The target is an S-layer homology domain-containing protein from Bifidobacterium boum, possibly a single domain of it. Its binding site spans helices and neighbouring loops, mixing nonpolar side chains with charged ones.

Target sequence: GSYSFRGMDPVRRQDMAAFLRREATLMGVPGAASWKPSDKDWKRFRDVSRDTPHAEDVLWLAHANVSTGYADGTFGGMLPVYRQDMAAFLHRLDGLKK

The starting design is an 88-residue minibinder: QSRWGKGKPDFSNPDDQEDAYVRSLVSLFKANNGGDTSEAEKILKEAKTNKEAFFRLAELIKKKFPGNKDLVDIVEELAPLFIYFRPQ

Backbone model:
């Protein structure tokens, strides 16, 4: 049916990571669904731990170089993602296919 | 790969934003249609705007792969992001 969109609220960066990984999987990006973080990956961001929502998807996004976080070493998972930011991420995701 | 006359996208530009969403649907269609993009390419040639292209591609995917729930869900989740621009 028609889209009844109640969530005009911003998409959070951690939720964006989960979405982009699901899309990468459906696009056939090798290893997107199966990748698991190493101990080094868990140290990538100061604000990402095993308790962070969608933590593994966040780490995958950095691993795939789709979103590498901020200069201060944070991912900013609770920060909003806007339409133009999402477009940039979709563009980079599209570049992962061969 | 439809970045006419720009070389590199500028995502402050709404047309380039919309193009990224359209290209996402083409990529999803290609991956789930055995690599065949001919139906998607026809839509891209016929559509007058990215909005027309987006919704025709979304309907193509849902009509052709209605039993692929994950794919249908992703397409339906993209649509509100495409429709609604959130101010910064």
């Amino acid at each position: 049916g028609s889209y009844s969109f109640r969530g005009m609220d911003p998409v959070r960066r951690q939720d964006m990571a989960a979405f982009l990984r699901r899309e990468a999987t459906l696009m056939g990006v090798p290893g997107a669904a199966s990748w698991k973080p190493s101990d080094k990956d868990w140290k990538r961001f100061r604000d990402v731990s095993r308790d962070t929502p969608h933590a593994e998807d966040v780490l995958w996004l950095a691993h795939a170089n789709v979103s590498t976080g901020y200069a201060d070493g944070t991912f900013g998972g609770m920060l909003p993602v806007y339409r133009q930011d999402m477009a940039a991420f979709l563009h980079r995701l599209d570049g992962l296919k061969k | 790969q439809s970045r006419w006359g720009k070389g590199k996208p500028d995502f402050s530009n709404p047309d380039d934003q919309e193009d990224a969403y359209v290209r996402s649907l083409v990529s999803l269609f290609k991956a789930n249609n055995g690599g065949d993009t001919s139906e998607a390419e026809k839509i891209l040639k016929e559509a007058k705007t990215n909005k027309e292209a987006f919704f025709r591609l979304a309907e193509l995917i849902k009509k052709k792969f209605p039993g692929n729930k994950d794919l249908v869900d992703i397409v339906e989740e993209l649509a509100p992001l495409f429709i609604y621009f959130r101010p910064q």

All structures and changes in binding described here are computed, and none has been checked by experiment. Each round modifies the template, meaning the best design so far. Residues belong to the binder unless marked as the target's.

## Round 1

Q: What does changing serine 12 to asparagine, in a loop, do?

A: Predicted binding is essentially unchanged. Ser12 only grazes target Gln84, and Asn12 finds no lasting partner. The starting design remains the template.

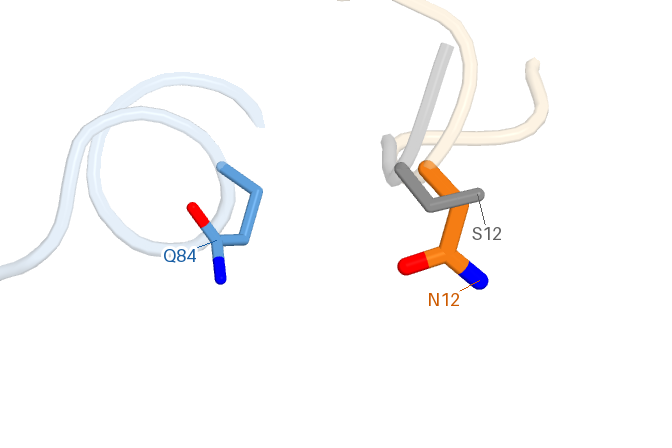
Serine 12 to asparagine near target Gln84, with the old side chain gray, the new one orange and target residues blue. These views use one predicted model apiece and draw its polar contacts as dashes; the discussion ignores those that don't recur across predictions.

## Round 2

Q: How does isoleucine 74 to methionine, in helix 4, fare?

A: It is predicted to boost binding and enters the template. Both side chains lie against target Phe19, Arg22, Glu23 and Leu26, but flexible, unbranched methionine may fit them more closely. The gain comes despite Glu18 and Tyr21 losing contacts with target Arg83.

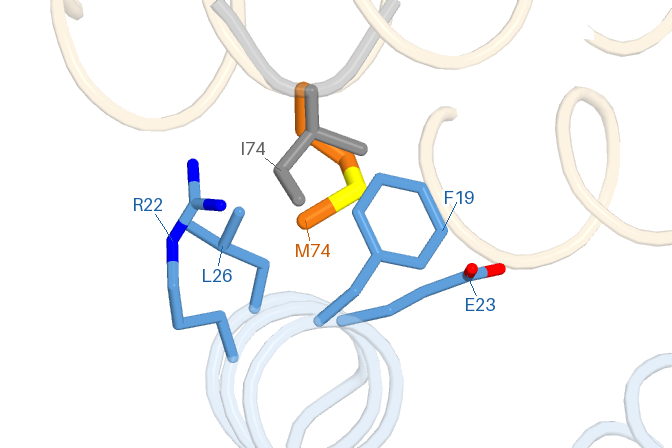
Isoleucine 74 to methionine among target Phe19, Arg22, Glu23 and Leu26.

## Round 3

Q: What follows from arginine 23 to leucine and alanine 31 to methionine in helix 1, plus leucine 78 to threonine in helix 4?

A: The trio is predicted to diminish binding greatly and is dropped. Met31 reaches beyond target Met27 to target Leu93 and Asp94, but position 23 loses its light touch on that aspartate, and Thr78 leaves target Phe19. Losing that nonpolar contact may matter, though no replacement is isolated.

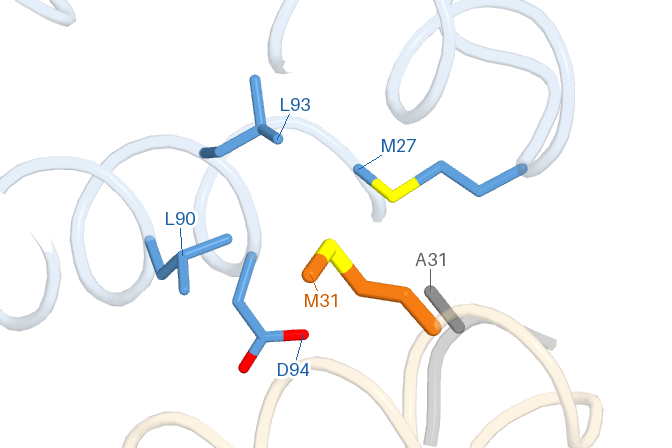
Alanine 31 to methionine near target Met27, Leu93 and Asp94, with the old binder overlaid on the new pose.

## Round 4

Q: And phenylalanine 82 to threonine, in helix 4?

A: Binding is predicted to diminish, so Phe82 stays. It only brushes target Arg83, while Thr82 has no stable contact and Gln17 stops resting against that arginine. The ring may support the binder's own structure.

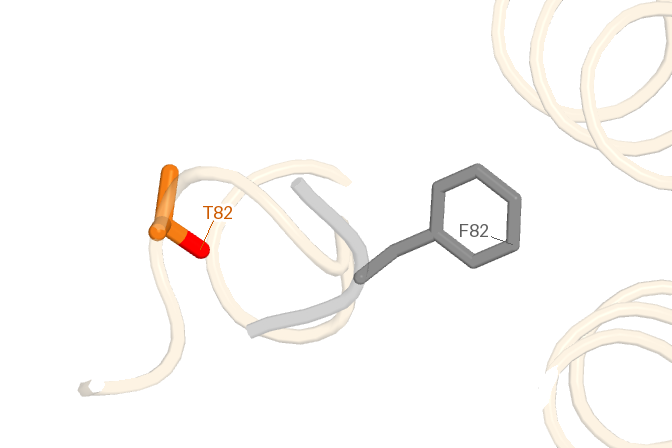
Phenylalanine 82 to threonine, with the old binder overlaid and no target residue close enough to draw.

## Round 5

Q: What about glutamate 18 to isoleucine and alanine 31 to serine in helix 1, with leucine 71 to valine in helix 4?

A: Predicted binding diminishes sharply, and the template stands. Ser31 adds a hydrogen bond to the backbone of target Met27, but Leu28 loses contact with that methionine, and position 18 no longer grazes target Arg83. Val71, like leucine, skims target Leu26. These modest shifts hardly explain so large a loss.

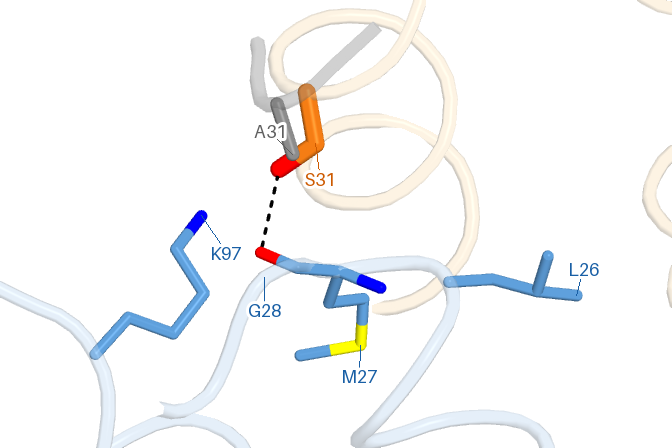
Alanine 31 to serine beside target Leu26, Met27, Gly28 and Lys97.

## Round 6

Q: How do loop phenylalanine 11 to isoleucine, arginine 23 to leucine and, in helix 4, glutamate 77 to aspartate combine?

A: They are predicted to diminish binding and are discarded. Phe11 covers target Ala87, Ala88 and His91, whereas Ile11 reaches only Ala88. Asp77 keeps the salt bridge to target Arg22 and adds one to target Arg6, and position 23 stays marginal. The lost ring coverage may outweigh the added charge pairing.

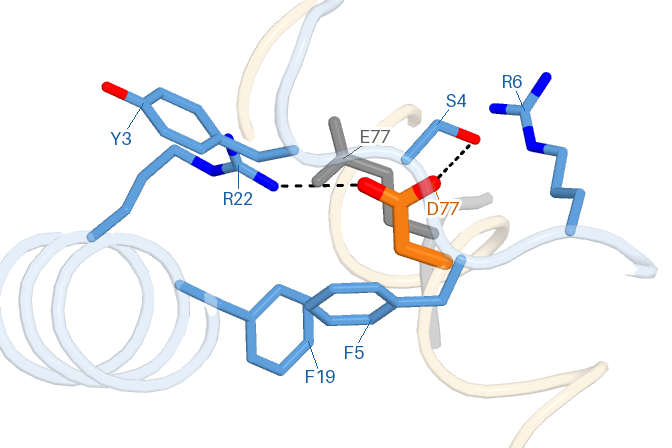
Glutamate 77 to aspartate near target Arg6, Phe19 and Arg22.

## Round 7

Q: What happens with methionine 74 to aspartate?

A: This is predicted to diminish binding greatly, so Met74 stays. Asp74 forms a salt bridge with target Arg22 but sits close to the like charge of target Glu23. Repulsion, plus the cost of placing a charge against target Phe19 and Leu26, probably outweighs the bridge.

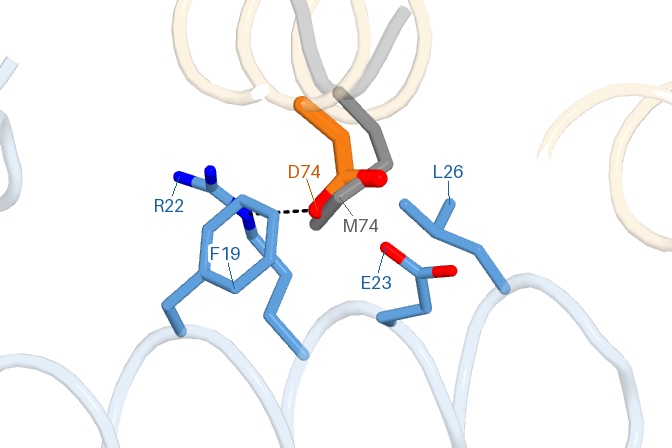
Methionine 74 to aspartate among target Phe19, Arg22, Glu23 and Leu26.

## Round 8

Q: What comes of serine 24 to alanine, in helix 1?

A: Predicted binding holds level, and the template is unchanged. Serine's hydrogen bond to target Glu23 gives way to faint contacts with target Glu23 and Leu90. That bond seems dispensable, though Glu18 regaining its salt bridge to target Arg83 may compensate.

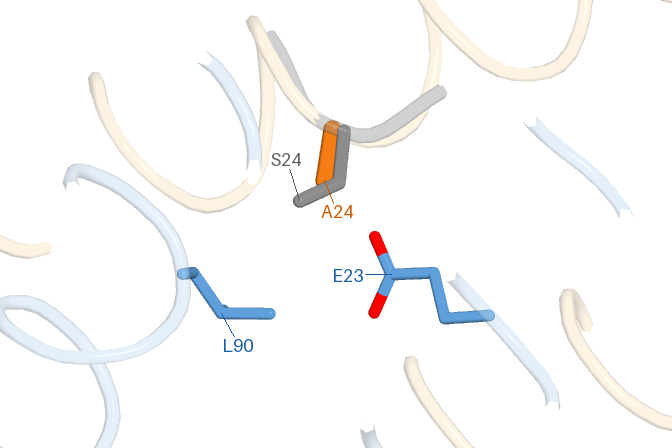
Serine 24 to alanine near target Glu23 and Leu90.

## Round 9

Q: How does phenylalanine 11 to tyrosine compare?

A: The added hydroxyl is predicted to diminish binding, so Phe11 remains. Tyr11 keeps the ring's contacts, adds target Gln84 and hydrogen-bonds to target His91. The contacts do not explain the loss; perhaps stripping water from the hydroxyl costs more than the bond returns.

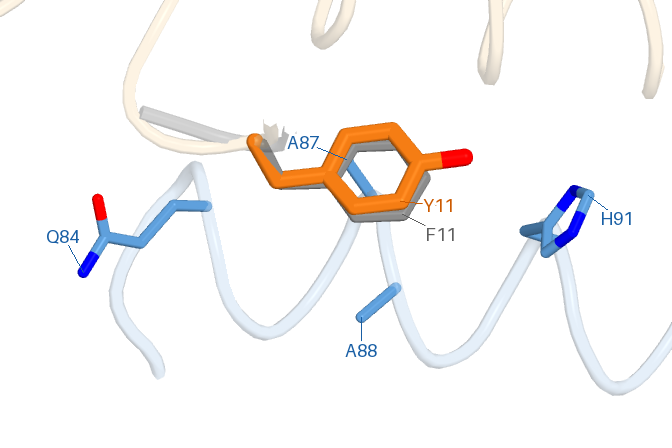
Phenylalanine 11 to tyrosine beside target Gln84, Ala87, Ala88 and His91.

## Round 10

Q: What of phenylalanine 11 to aspartate, with aspartate 70 to tyrosine and leucine 78 to methionine in helix 4?

A: The set is predicted to diminish binding steeply and is dropped. Asp11 abandons the ring's patch for target Gln84, position 70 moves from target Leu26 to target Arg22, and Met78 still meets target Phe19. The whole binder shifts too, so no single cause is clear.

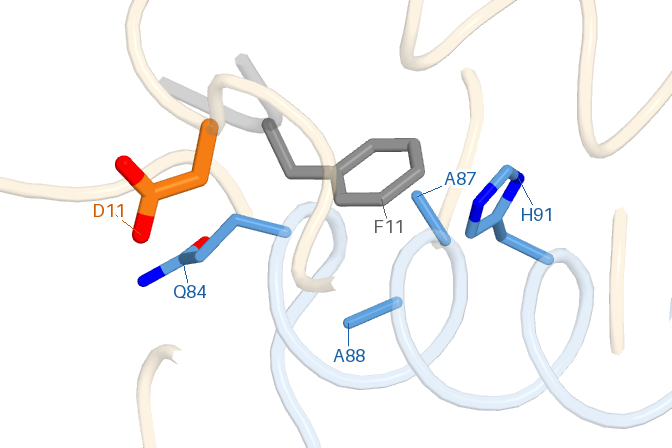
Phenylalanine 11 to aspartate beside target Gln84, Ala87, Ala88 and His91.

## Round 11

Q: How does helix 4 take leucine 71 to tryptophan, methionine 74 to glutamate and phenylalanine 82 to glutamate?

A: Binding is predicted to diminish greatly, and none is kept. The binder repositions, with Trp71 settling against target Phe19 and Leu26. Glu74 trades methionine's packing for a salt bridge to target Arg22, and Glu82 has no lasting partner. This echoes the single polar replacements at 74 and 82.

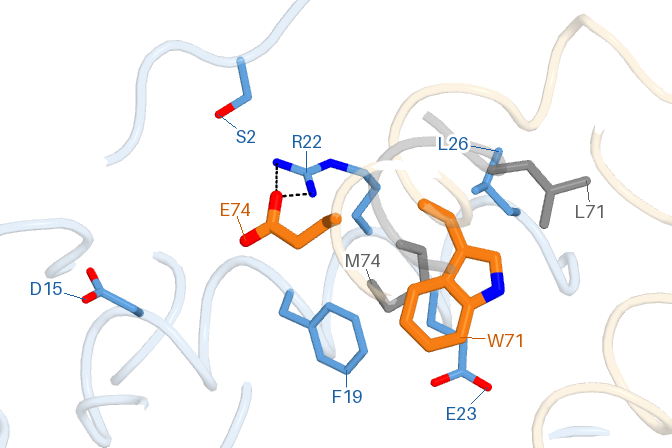
Methionine 74 to glutamate and leucine 71 to tryptophan near target Phe19, Arg22 and Leu26, with the old binder overlaid.

## Round 12

Q: What does leucine 71 to glutamate do alone?

A: It is predicted to diminish binding severely, so Leu71 stays. Either residue merely skims target Leu26, but Leu28 loses target Met27, and Asn32 loses its hydrogen bond to the backbone of target Leu26. Leucine may help hold these binder residues in position.

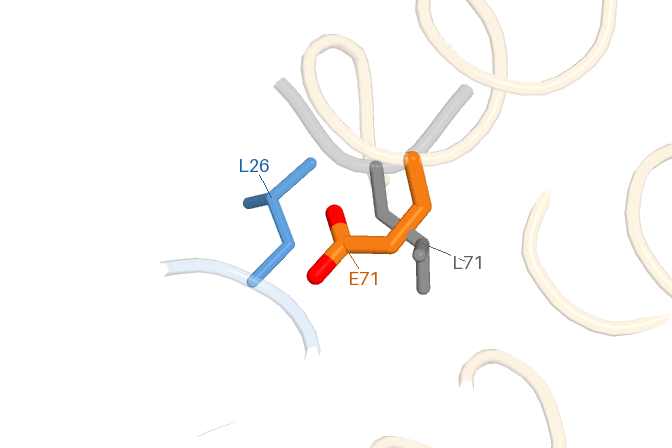
Leucine 71 to glutamate near target Leu26.

## Round 13

Q: What results from tyrosine 21 to phenylalanine in helix 1, with methionine 74 to alanine and glutamate 77 to methionine?

A: Predicted binding diminishes, and the template stands. Phe21 extends from target Leu90 to target Arg83, Met86 and Ala87. However, little Ala74 scarcely reaches its patch, and uncharged Met77 cannot form the salt bridge to target Arg22. Either loss could contribute.

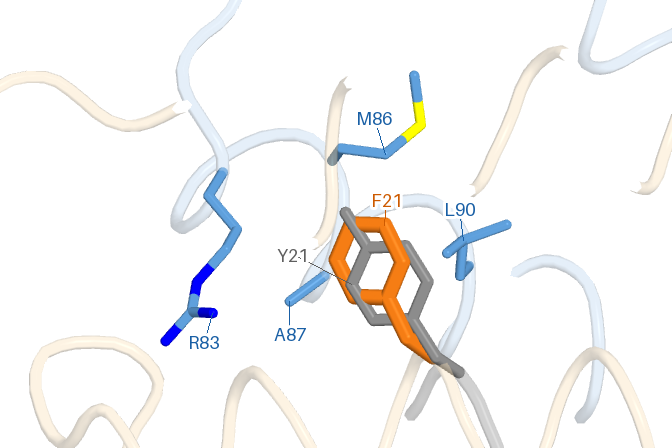
Tyrosine 21 to phenylalanine among target Arg83, Met86, Ala87 and Leu90.

## Round 14

Q: What about tryptophan 4 to lysine and arginine 86 to glutamine in loops, with proline 80 to aspartate in helix 4?

A: Together they are predicted to boost binding, and all three join the template. Contacts explain little: position 4 has no steady partner, 80 swaps a light touch on target Met8 for one on target Phe5, and 86 still brushes target Arg83. Removing proline may steady the helix, and neutral Gln86 may ease repulsion from that arginine.

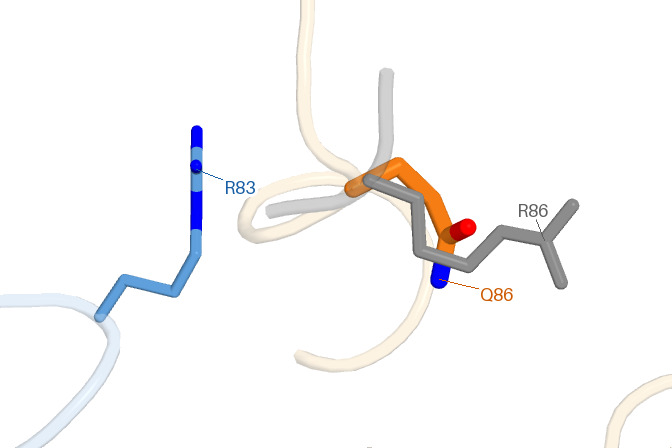
Arginine 86 to glutamine near target Arg83.

## Round 15

Q: How does phenylalanine 85 to histidine, in helix 4, fare?

A: No real change in binding is predicted, so Phe85 remains. Both rings lie against target Val81, Tyr82, Arg83 and Met86. Histidine adds target Val11 and a hydrogen bond to the backbone of target Val81, yet either ring seems to serve.

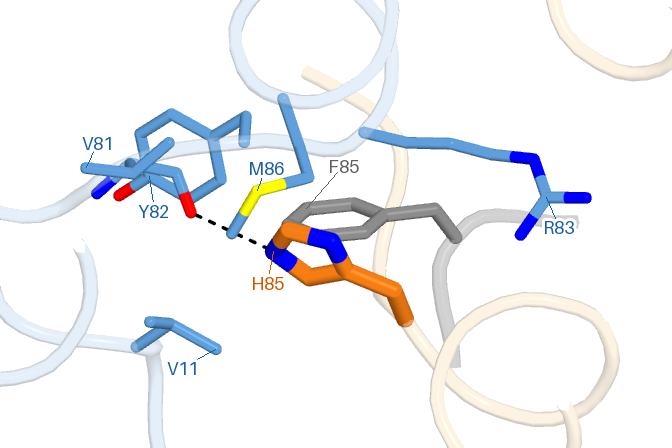
Phenylalanine 85 to histidine among target Val11, Val81, Tyr82, Arg83 and Met86.

## Round 16

Q: What follows from phenylalanine 11 to serine and proline 87 to glutamate in loops, plus leucine 81 to tyrosine in helix 4?

A: Predicted binding stays about the same, and none is adopted. Ser11 gives up the ring's contacts, and position 87 remains peripheral. Tyr81 keeps target Phe19 and Met86 while exchanging target Phe5 for target Val11 and Met16, and Arg23 gains a hydrogen bond to target His91. These gains may offset the missing ring.

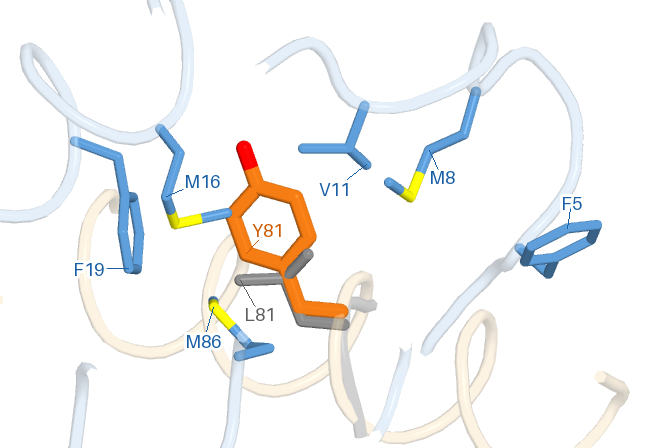
Leucine 81 to tyrosine near target Phe5, Val11, Met16, Phe19 and Met86.

## Round 17

Q: How do alanine 20 to phenylalanine and serine 24 to asparagine in helix 1 combine with tyrosine 84 to tryptophan in helix 4?

A: They leave predicted binding roughly unchanged and are not kept. Phe20 retains target Ala87 and adds target His91, while Asn24 hydrogen-bonds to the backbone of target Leu90 instead of to target Glu23. Trp84 loses tyrosine's contact with target Val11, so gains and losses may cancel.

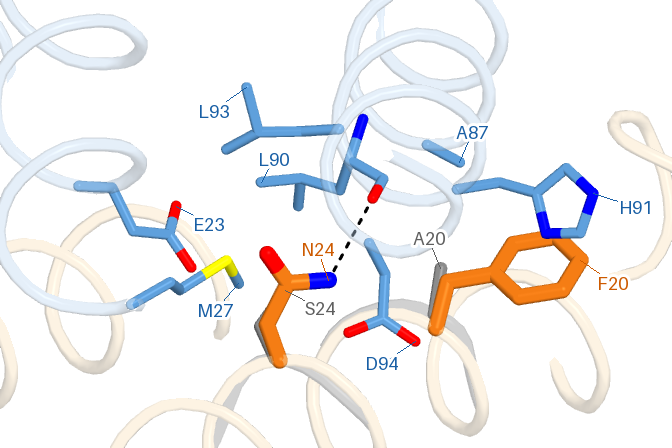
Serine 24 to asparagine and alanine 20 to phenylalanine near target Glu23, Met27, Ala87, Leu90 and His91.

## What the target wants

The best design comes from round 14 and carries Lys4, Met74, Asp80 and Gln86. Together these are predicted to boost binding greatly over the start, and its interface is modelled with confidence.

Final sequence: QSRKGKGKPDFSNPDDQEDAYVRSLVSLFKANNGGDTSEAEKILKEAKTNKEAFFRLAELIKKKFPGNKDLVDMVEELADLFIYFQPQ

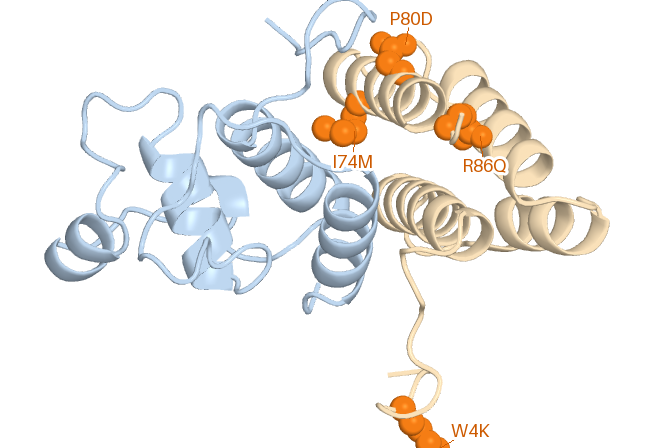
The final complex, with the target pale blue, the binder pale orange and side chains that differ from the start as orange spheres.

The predictions favor a nonpolar face on helix 4. Methionine suits position 74, against target Phe19 and Leu26, with Leu78 and Leu81 extending the cover toward target Leu90 and Met86. Glu77 pairs with target Arg22, and a ring at 85 meets target Val81 through Arg83. On helix 1, Tyr21 rests on target Leu90, and Leu28 and Ala31 on target Met27. Phenylalanine is preferred to tyrosine at 11, over target Ala87, Ala88 and His91, although serine is tolerated alongside other replacements.

The predictions also favor keeping Leu71 and Phe82, despite their slight target contact, and taking Lys4, Asp80 and Gln86 as a set. They argue against acidic residues at 71 or 74, and against assuming that an extra hydrogen bond or salt bridge improves a design.